Client: Which surface does this nanobody cover? The target is an antitoxin component domain protein from a Bifidobacteriaceae toxin-antitoxin system.

Target sequence: MSKSNKTNDMVHVAAIRKYLRTAEKFITNVNFDEFTQDEEKQYAVAHAIEQAGENVKKLSTSFRKNVNNVEWREIAGMRDCIVHNYEGIDLEILYFSVKQDSKKVIEILTEYIDKNKEFYNDDLVDFTRVNKPID

Starting nanobody: QVQLQESGGGLVQPGGSLRLSCAASGDIPSILARGWYRQSPGKQRELVATISPFLSNEHVYSVKGRFTISRENAKNAWYLQMNSLKPEDTGVYYCHAMVSGRPGSWGQGTQVTVSS

A model of the two together, with the target as the first chain:
């Protein structure tokens, strides 16, 4: 069960990192004023954060306790805010959460992946753009 | 619901310091993010500082490097330390909380005046 939890957690860790990288990419050269004027980027960033939060909800309790330097509840809560009240989302908090915090969270998740590589399927690591099923 | 109350504003000379406090009450577990905003005369409200919503450590984003935000969970409070104050820092300062499932909560504001 411990190995099963780590295998399942790794799927979600990889997804969270991917979506945070995607959100970062969307605003790399975009200041906040530009972000407030670009509804397409607003939706794209919100979707990426929503997907990250969805994957956070699927992480095991053990994982969240062991990796306790990330505010998992707050990330999942942002997903709930987006899903239930998109019009009430605070664009400043959305933008600055990505701009300021996502790089460090990505680094924390990368360190976890590097320390737990035996739970990676090579297909998980190799495909970043491909869900490859087979069989 | 979440209620917020600011304190610590006042009149200060250029180069001085102030420490603003925000006390939260009500549904504290619903708070997802904490910050400070200000509104200068004739301008729109702007973000001053925010505590990281994703990281455990106190992590500051501040428009001016002279301002530091911090939190004290035991008191359900967060603070804005403002140093080396300048006349352009004059305005009404508001604490803000992003709240799960609701519009964010705002304090009523506290006046900061920096003048000779």
């Amino acid at each position: 069960m411990s190995k099963s939890n780590k295998t399942n957690d790794m799927v979600h860790v990889a997804a969270i990192r991917k979506y945070l990288r995607t959100a970062e990419k969307f605003i790399t050269n975009v200041n906040f004023d530009e972000f407030t004027q670009d509804e397409e980027k607003q939706y794209a960033v919100a979707h990426a954060i929503e997907q990250a939060g969805e994957n956070v909800k699927k992480l095991s309790t053990s994982f969240r306790k062991n990796v306790n330097n990330v505010e998992w509840r707050e990330i999942a809560g942002m997903r709930d805010c987006i899903v239930h009240n998109y019009e009430g989302i605070d664009l400043e908090i959305l933008y600055f959460s990505v701009k300021q915090d996502s790089k460090k969270v990505i680094e924390i998740l990368t360190e976890y992946i590097d320390k737990n590589k035996e739970f990676y399927n090579d297909d998980l690591v190799d495909f970043t753009r491909v869900n490859k099923p087979i069989d | 619901q979440v209620q917020l109350q600011e304190s610590g504003g006042g009149l200060v000379q250029p180069g001085g310091s102030l420490r603003l406090s925000c006390a939260a009450s009500g549904d504290i577990p619903s708070i997802l993010a904490r910050g400070w905003y200000r509104q200068s005369p004739g301008k729109q409200r702007e973000l001053v500082a925010t505590i990281s919503p994703f990281l455990s450590n106190e992590h500051v984003y501040s428009v001016k490097g002279r301002f530091t935000i911090s939190r004290e969970n035991a008191k359900n409070a967060w603070y804005l330390q403002m140093n080396s104050l300048k006349p352009e820092d004059t305005g009404v300062y508001y604490c803000h909380a992003m709240v799960s499932g609701r519009p964010g909560s705002w304090g009523q504001g506290t006046q900061v005046t920096v003048s000779s």

Consultant: It covers a mostly helical face, where the target's nonpolar I75, M78, C81, I93 and V105 lie among charged residues such as E71, R73 and D101. All three CDR loops and part of the framework make contact. Numbering is sequential along each chain, with no antibody scheme. All structures and binding effects here are computed, not measured.

Client: What does S52Y/V99Y do in the first round?

Consultant: It is predicted to destabilize the complex, so the starting design remains the baseline. In CDR2, S52 hydrogen-bonds to target D101, while V99 in CDR3 only grazes target C81. The variant cannot be placed reliably. Tyrosine may be too bulky to make serine's bond, though either replacement could be responsible.

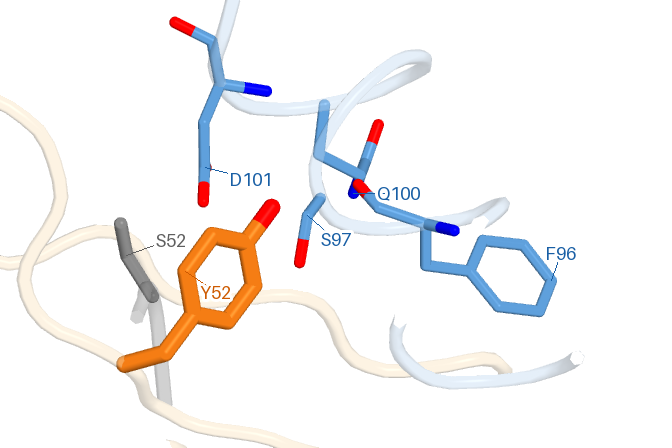
S52Y is laid onto the earlier pose near target S97 and D101, with the old side chain gray, the new one orange and target residues blue. In every panel, a dashed line is a polar contact in that particular model; a bond that most other predictions lack is treated as absent in the text.

Client: How about S56P/N57G, both in CDR2?

Consultant: Predicted binding is stronger, and this becomes the baseline. Where S56 only brushes target E71, P56 rests against both N69 and E71. Position 57 has no lasting contact either way, and binder H96 gains packing on target I89. Rigid proline beside flexible glycine may favor a useful turn, but their contributions cannot be separated.

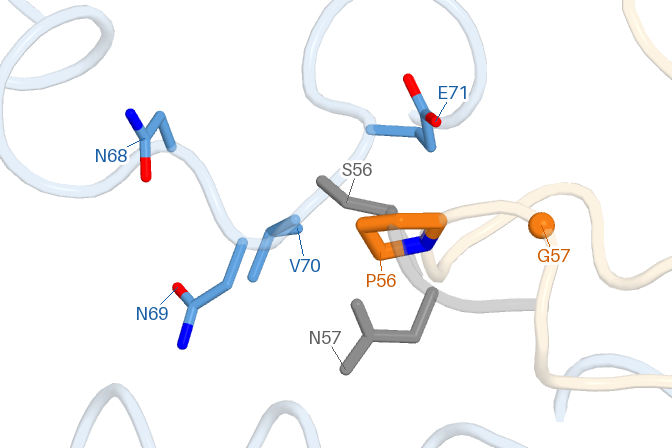
S56P/N57G is shown beside target N69 and E71.

Client: What happens with S30F/L55T?

Consultant: Predicted affinity falls, and neither is kept. In CDR1, F30 reaches target R73 and E74, which serine does not, but binder P29 loses its backbone bond to R73. The smaller, polar T55 keeps target K104 and gives up D101. Binder F54 gains a backbone bond to D101, while Y37 loses packing on target E92. The losses apparently outweigh the gains.

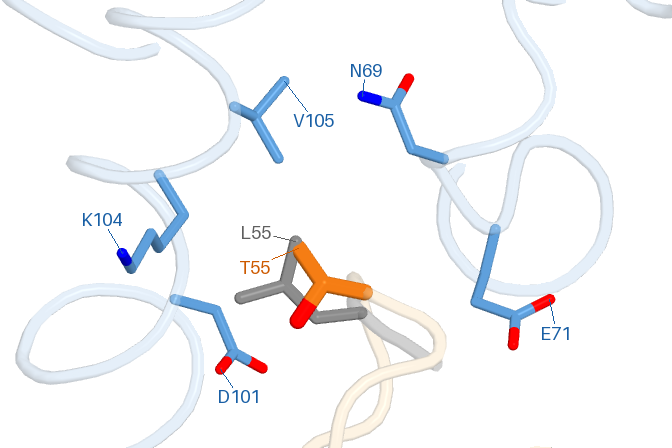
L55T is shown with target D101, K104 and V105.

Client: And P53R/P56Y?

Consultant: Predicted binding is far weaker, so the baseline stands. There, P53 lies against target M78 and S97, and P56 against N69 and E71. The variant has no dependable pose. Exchanging two compact prolines for large side chains could both loosen and crowd CDR2.

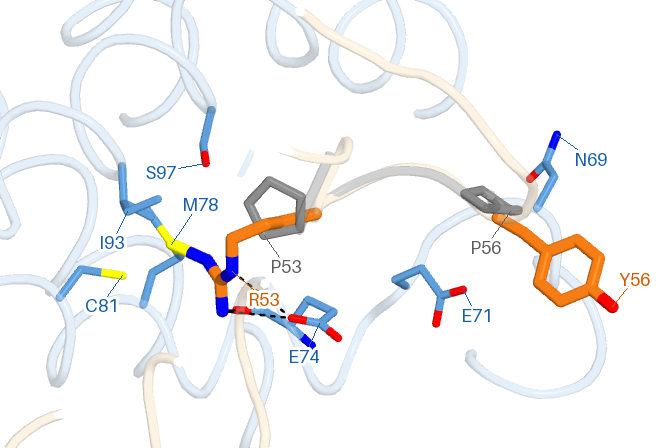
P53R/P56Y is shown with target N69, E71, M78 and S97.

Client: What does the P56S/G101N round give?

Consultant: A fall in predicted affinity, so both are dropped. The pair removes the proline packed against target N69 and E71, and the CDR3 glycine whose backbone bonds to target H84. The new contacts are uncertain, so altered loop shape is only a possible cause.

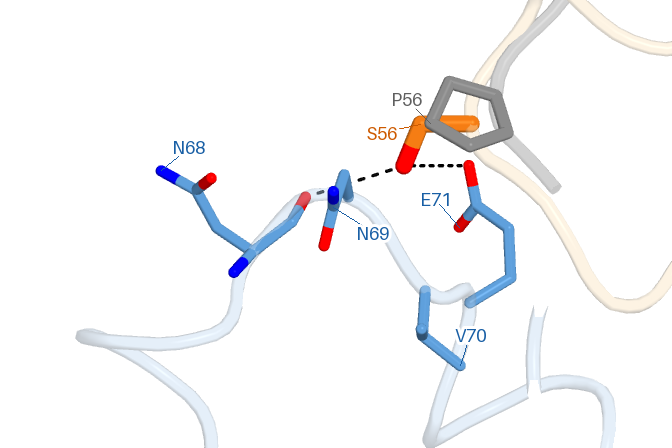
P56S is shown next to target N69 and E71.

Client: How does P53A/F54L fare?

Consultant: It is predicted to destabilize the complex greatly and is set aside. Baseline F54 shares a backbone hydrogen bond with target E71 and nestles among I75, M78, S97, D101 and V105, with binder P53 also meeting M78 and S97. Shrinking both might leave this patch underfilled, but there is no trustworthy pose to confirm it.

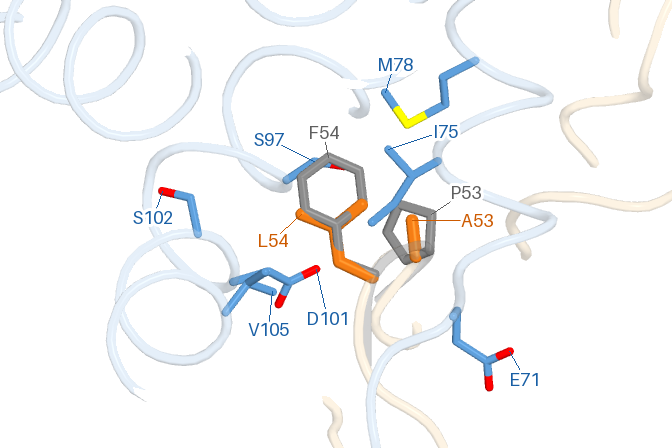
P53A/F54L is shown among target I75, M78, S97 and V105.

Client: What about L32I/V99L?

Consultant: Predicted affinity rises, and both enter the baseline. In CDR1, I32 keeps leucine's contacts with target E74 and G77 and adds M78, suggesting that its branching suits this nonpolar neighbor. L99, like valine, only skims target C81. Elsewhere, binder Y37 and S100 gain hydrogen bonds to target D90 and D80 respectively, although some framework packing is lost.

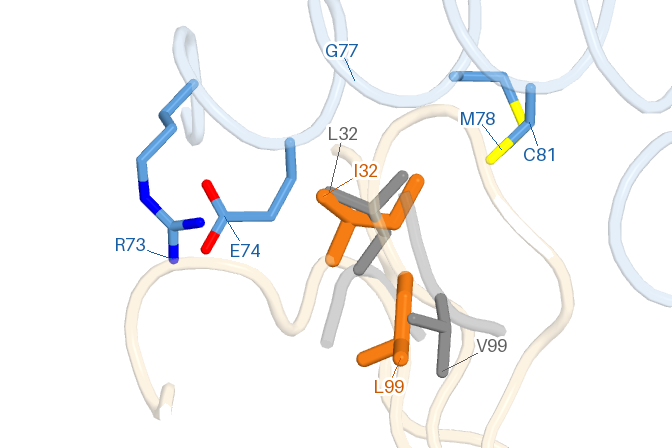
L32I/V99L is shown with target E74, G77, M78 and C81.

Client: Where does E58N/M98L lead?

Consultant: To much weaker predicted binding, leaving the baseline unchanged. Position 58 in CDR2 makes no persistent contact as either residue. In CDR3, M98 sits against target C81 and I93, and leucine keeps both while adding M78. Binder L55 loses target V105, and L47 regains target F96. These contacts do not explain so large a drop.

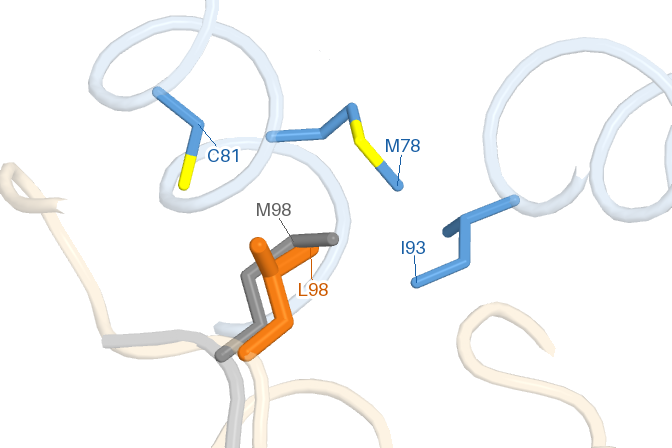
M98L is shown against target M78, C81 and I93.

Client: And the combination M98L/S100R?

Consultant: Predicted affinity falls sharply, so it is discarded. Here L98 holds target C81 but loses I93. R100 trades serine's hydrogen bond with target D80 for a salt bridge and bonds to the backbone of target R73, yet also approaches that residue's positive charge. Repulsion and lost packing may both contribute.

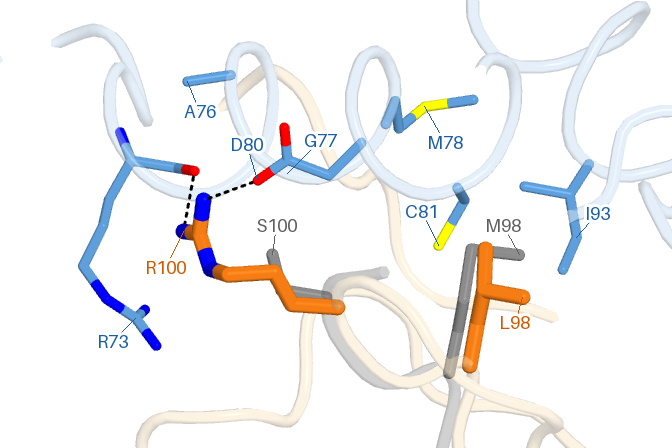
M98L/S100R is shown with target R73, D80, C81 and I93.

Client: What comes of I31N/L99I?

Consultant: The complex is predicted to be strongly destabilized, and the baseline stays. I31 in CDR1 bonds through its backbone to target R73, while L99 hardly reaches target C81. Neither contact obviously needs its particular side chain, and with the variant's placement unresolved, the cause is unclear.

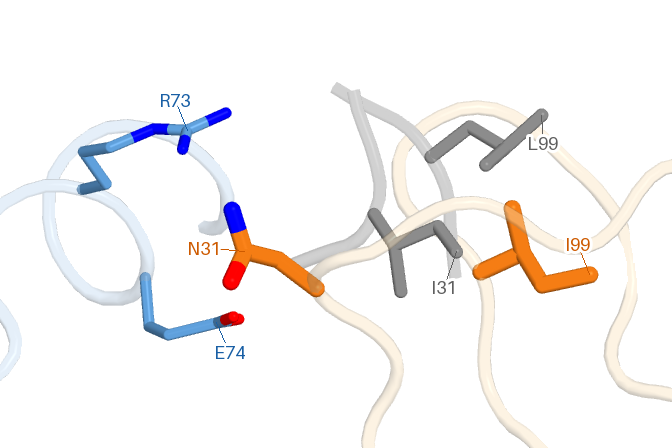
I31N/L99I is shown with target R73 and E74.

Client: How does P29D/P53N turn out?

Consultant: Predicted binding is much weaker, so neither carries forward. D29 retains the backbone bond to target R73. N53 exchanges proline's packing on target M78 and S97 for hydrogen bonds to S97 and D101. Binder F54 and Y61 gain backbone bonds too, but F54 loses target V105. New hydrogen bonds may not repay the cost of stripping water from polar groups and giving up proline's rigidity.

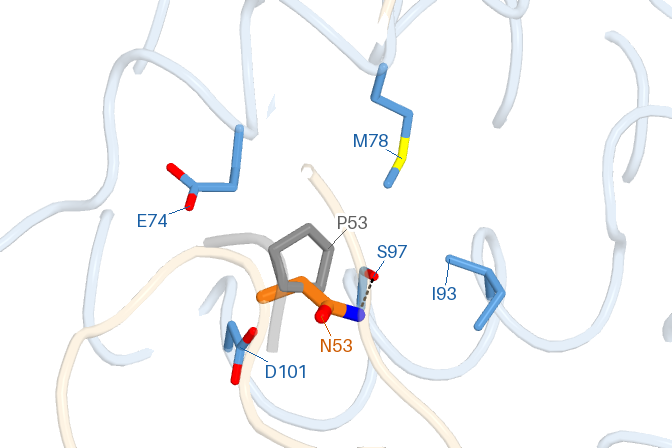
P53N is shown with target M78, S97 and D101.

Client: What is the result for F54L/L55I?

Consultant: Predicted affinity falls steeply, and the baseline holds. Its F54 spans target I75, S97, D101, S102 and V105, while its L55 covers D101, K104 and V105. No convincing arrangement emerges for the variant. Both replacements remain hydrophobic, which suggests that shape matters here.

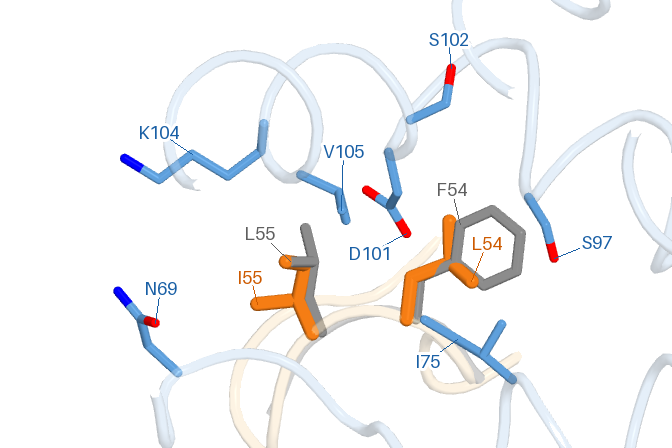
F54L/L55I is shown among target I75, D101, K104 and V105.

Client: And the round with F54V/G101R?

Consultant: This pair is predicted to stabilize the complex and becomes the baseline. V54 keeps the backbone bond to target E71 and the packing on I75, S97 and D101, losing S102 and V105. Where glycine makes only glancing contact, R101 forms a salt bridge with target D80 and a hydrogen bond to H84, despite nearing positive K57. Binder S100 adds a backbone bond with target C81. The CDR3 gains plausibly outweigh the lost packing, but neither replacement is isolated.

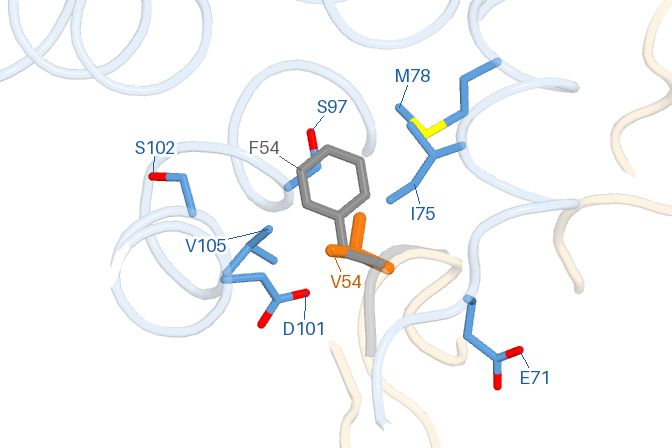
F54V is shown with target E71, I75, S97, D101 and V105.

Client: What follows from M98V/R102S?

Consultant: Far weaker predicted binding, so both are rejected. M98 presses against target C81, I89 and I93, whereas valine scarcely reaches D90 and I93. Position 102 just brushes target N85 either way. Binder I31 also loses its bond to target R73, and binder R34 comes near that like charge. Valine is probably too short for this patch.

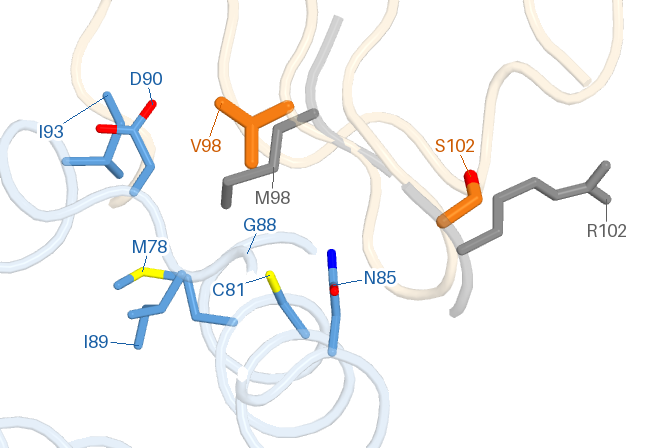
M98V/R102S is shown with target C81, N85, I89 and I93.

Client: How about V54F/M98L?

Consultant: Predicted affinity falls, and the baseline is retained. Phenylalanine recovers target S102 and V105, but L98 keeps only target C81, losing I89 and I93. Binder T50, P53 and S100 lose packing as well. Every variant lacking M98 fares worse in the predictions, hinting that its long, flexible chain matters, though it is never replaced alone.

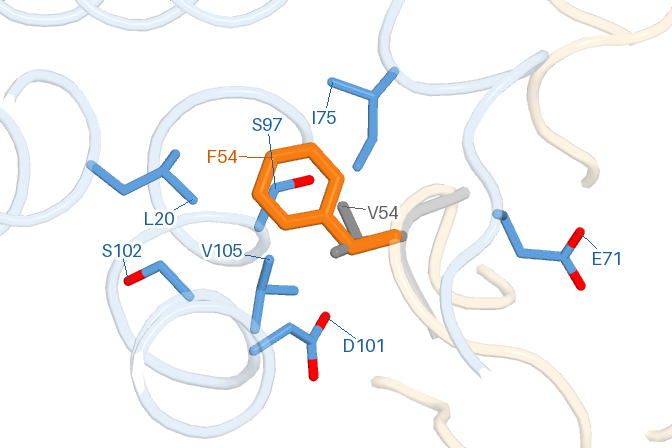
V54F is shown near target I75, S102 and V105.

Client: And V54F/S100R?

Consultant: Predicted binding is weaker, so neither is adopted. F54 again touches more of the target, adding M78, S102 and V105. R100 keeps serine's backbone bond with target C81 and gains a salt bridge to D80, but again sits near target R73. With binder R101 already engaging D80 in the baseline, another arginine may bring more repulsion than benefit.

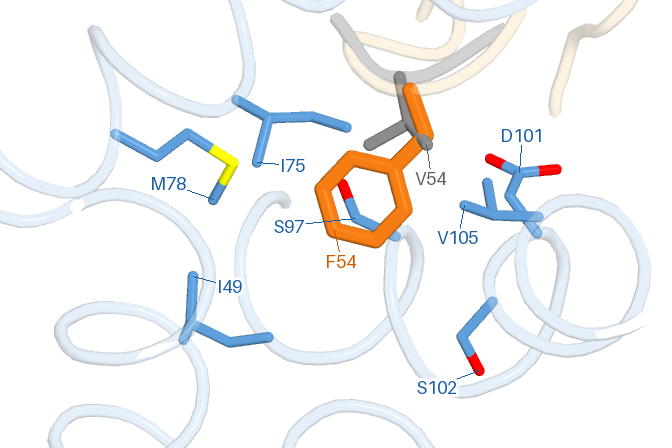
V54F is shown with target M78, S102 and V105.

Client: What does S52H/L55I do?

Consultant: It is predicted to destabilize the complex severely and is not kept. In the baseline, S52 hydrogen-bonds to target D101, and L55 leans on D101 and K104. The variant's contacts cannot be assigned with confidence. Histidine, like tyrosine, may crowd position 52, or isoleucine's branching may fit poorly at 55.

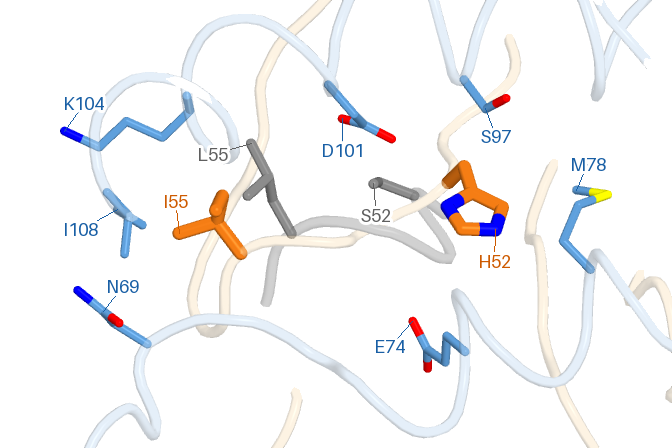
S52H/L55I is shown with target S97, D101 and K104.

Client: What about I32Q/P56I?

Consultant: Predicted affinity falls a long way, and the baseline remains. I32 packs against target E74 and G77, and P56 against target N69 and E71. Glutamine adds polarity and isoleucine removes a backbone constraint. Either might hurt, but the modelled pose is too uncertain to tell.

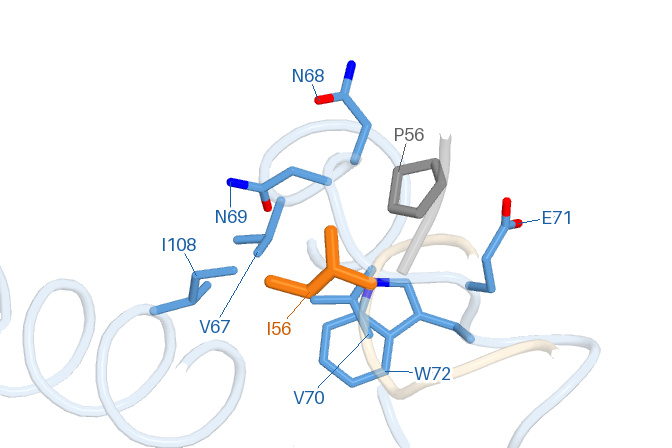
P56I is laid onto the earlier pose beside target N69 and E71.

Client: Which design is best overall?

Consultant: The one carrying L32I/F54V/S56P/N57G/V99L/G101R. Its predicted binding is far stronger than the starting design's, with moderate confidence in the modelled interface.

Final nanobody: QVQLQESGGGLVQPGGSLRLSCAASGDIPSIIARGWYRQSPGKQRELVATISPVLPGEHVYSVKGRFTISRENAKNAWYLQMNSLKPEDTGVYYCHAMLSRRPGSWGQGTQVTVSS

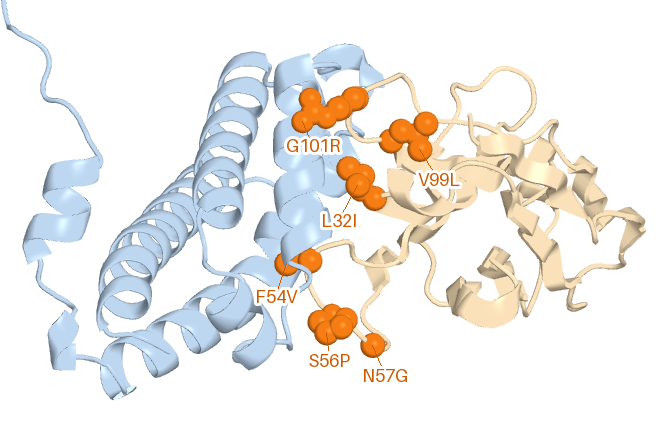
The whole final complex is shown with the target pale blue, the binder pale orange and the side chains that differ from the start as orange spheres.

Client: So what does this target want from a binder?

Consultant: The replacements come in pairs, so preferences at single positions are inferences. In CDR2, the predictions favor a small hydrogen-bonding serine at 52 for target D101, prolines at 53 and 56, and leucine at 55 against target K104. Position 54 pairs its backbone with target E71 and offers a hydrophobic side chain to I75, with valine sufficient alongside binder R101.

In CDR1, they favor backbone bonds from 29 and 31 to target R73, and isoleucine at 32. In CDR3, they favor methionine at 98 across target C81, I89 and I93, serine at 100, and arginine at 101 for target D80 and H84. Framework Y37 and Y61 add hydrogen bonds to target D90 and D101.

They disfavor variants with bulky rings at 52, polar replacements for P53, leucine at 54, shorter branched chains at 98, or arginine at 100 near target R73, even when new contacts appear.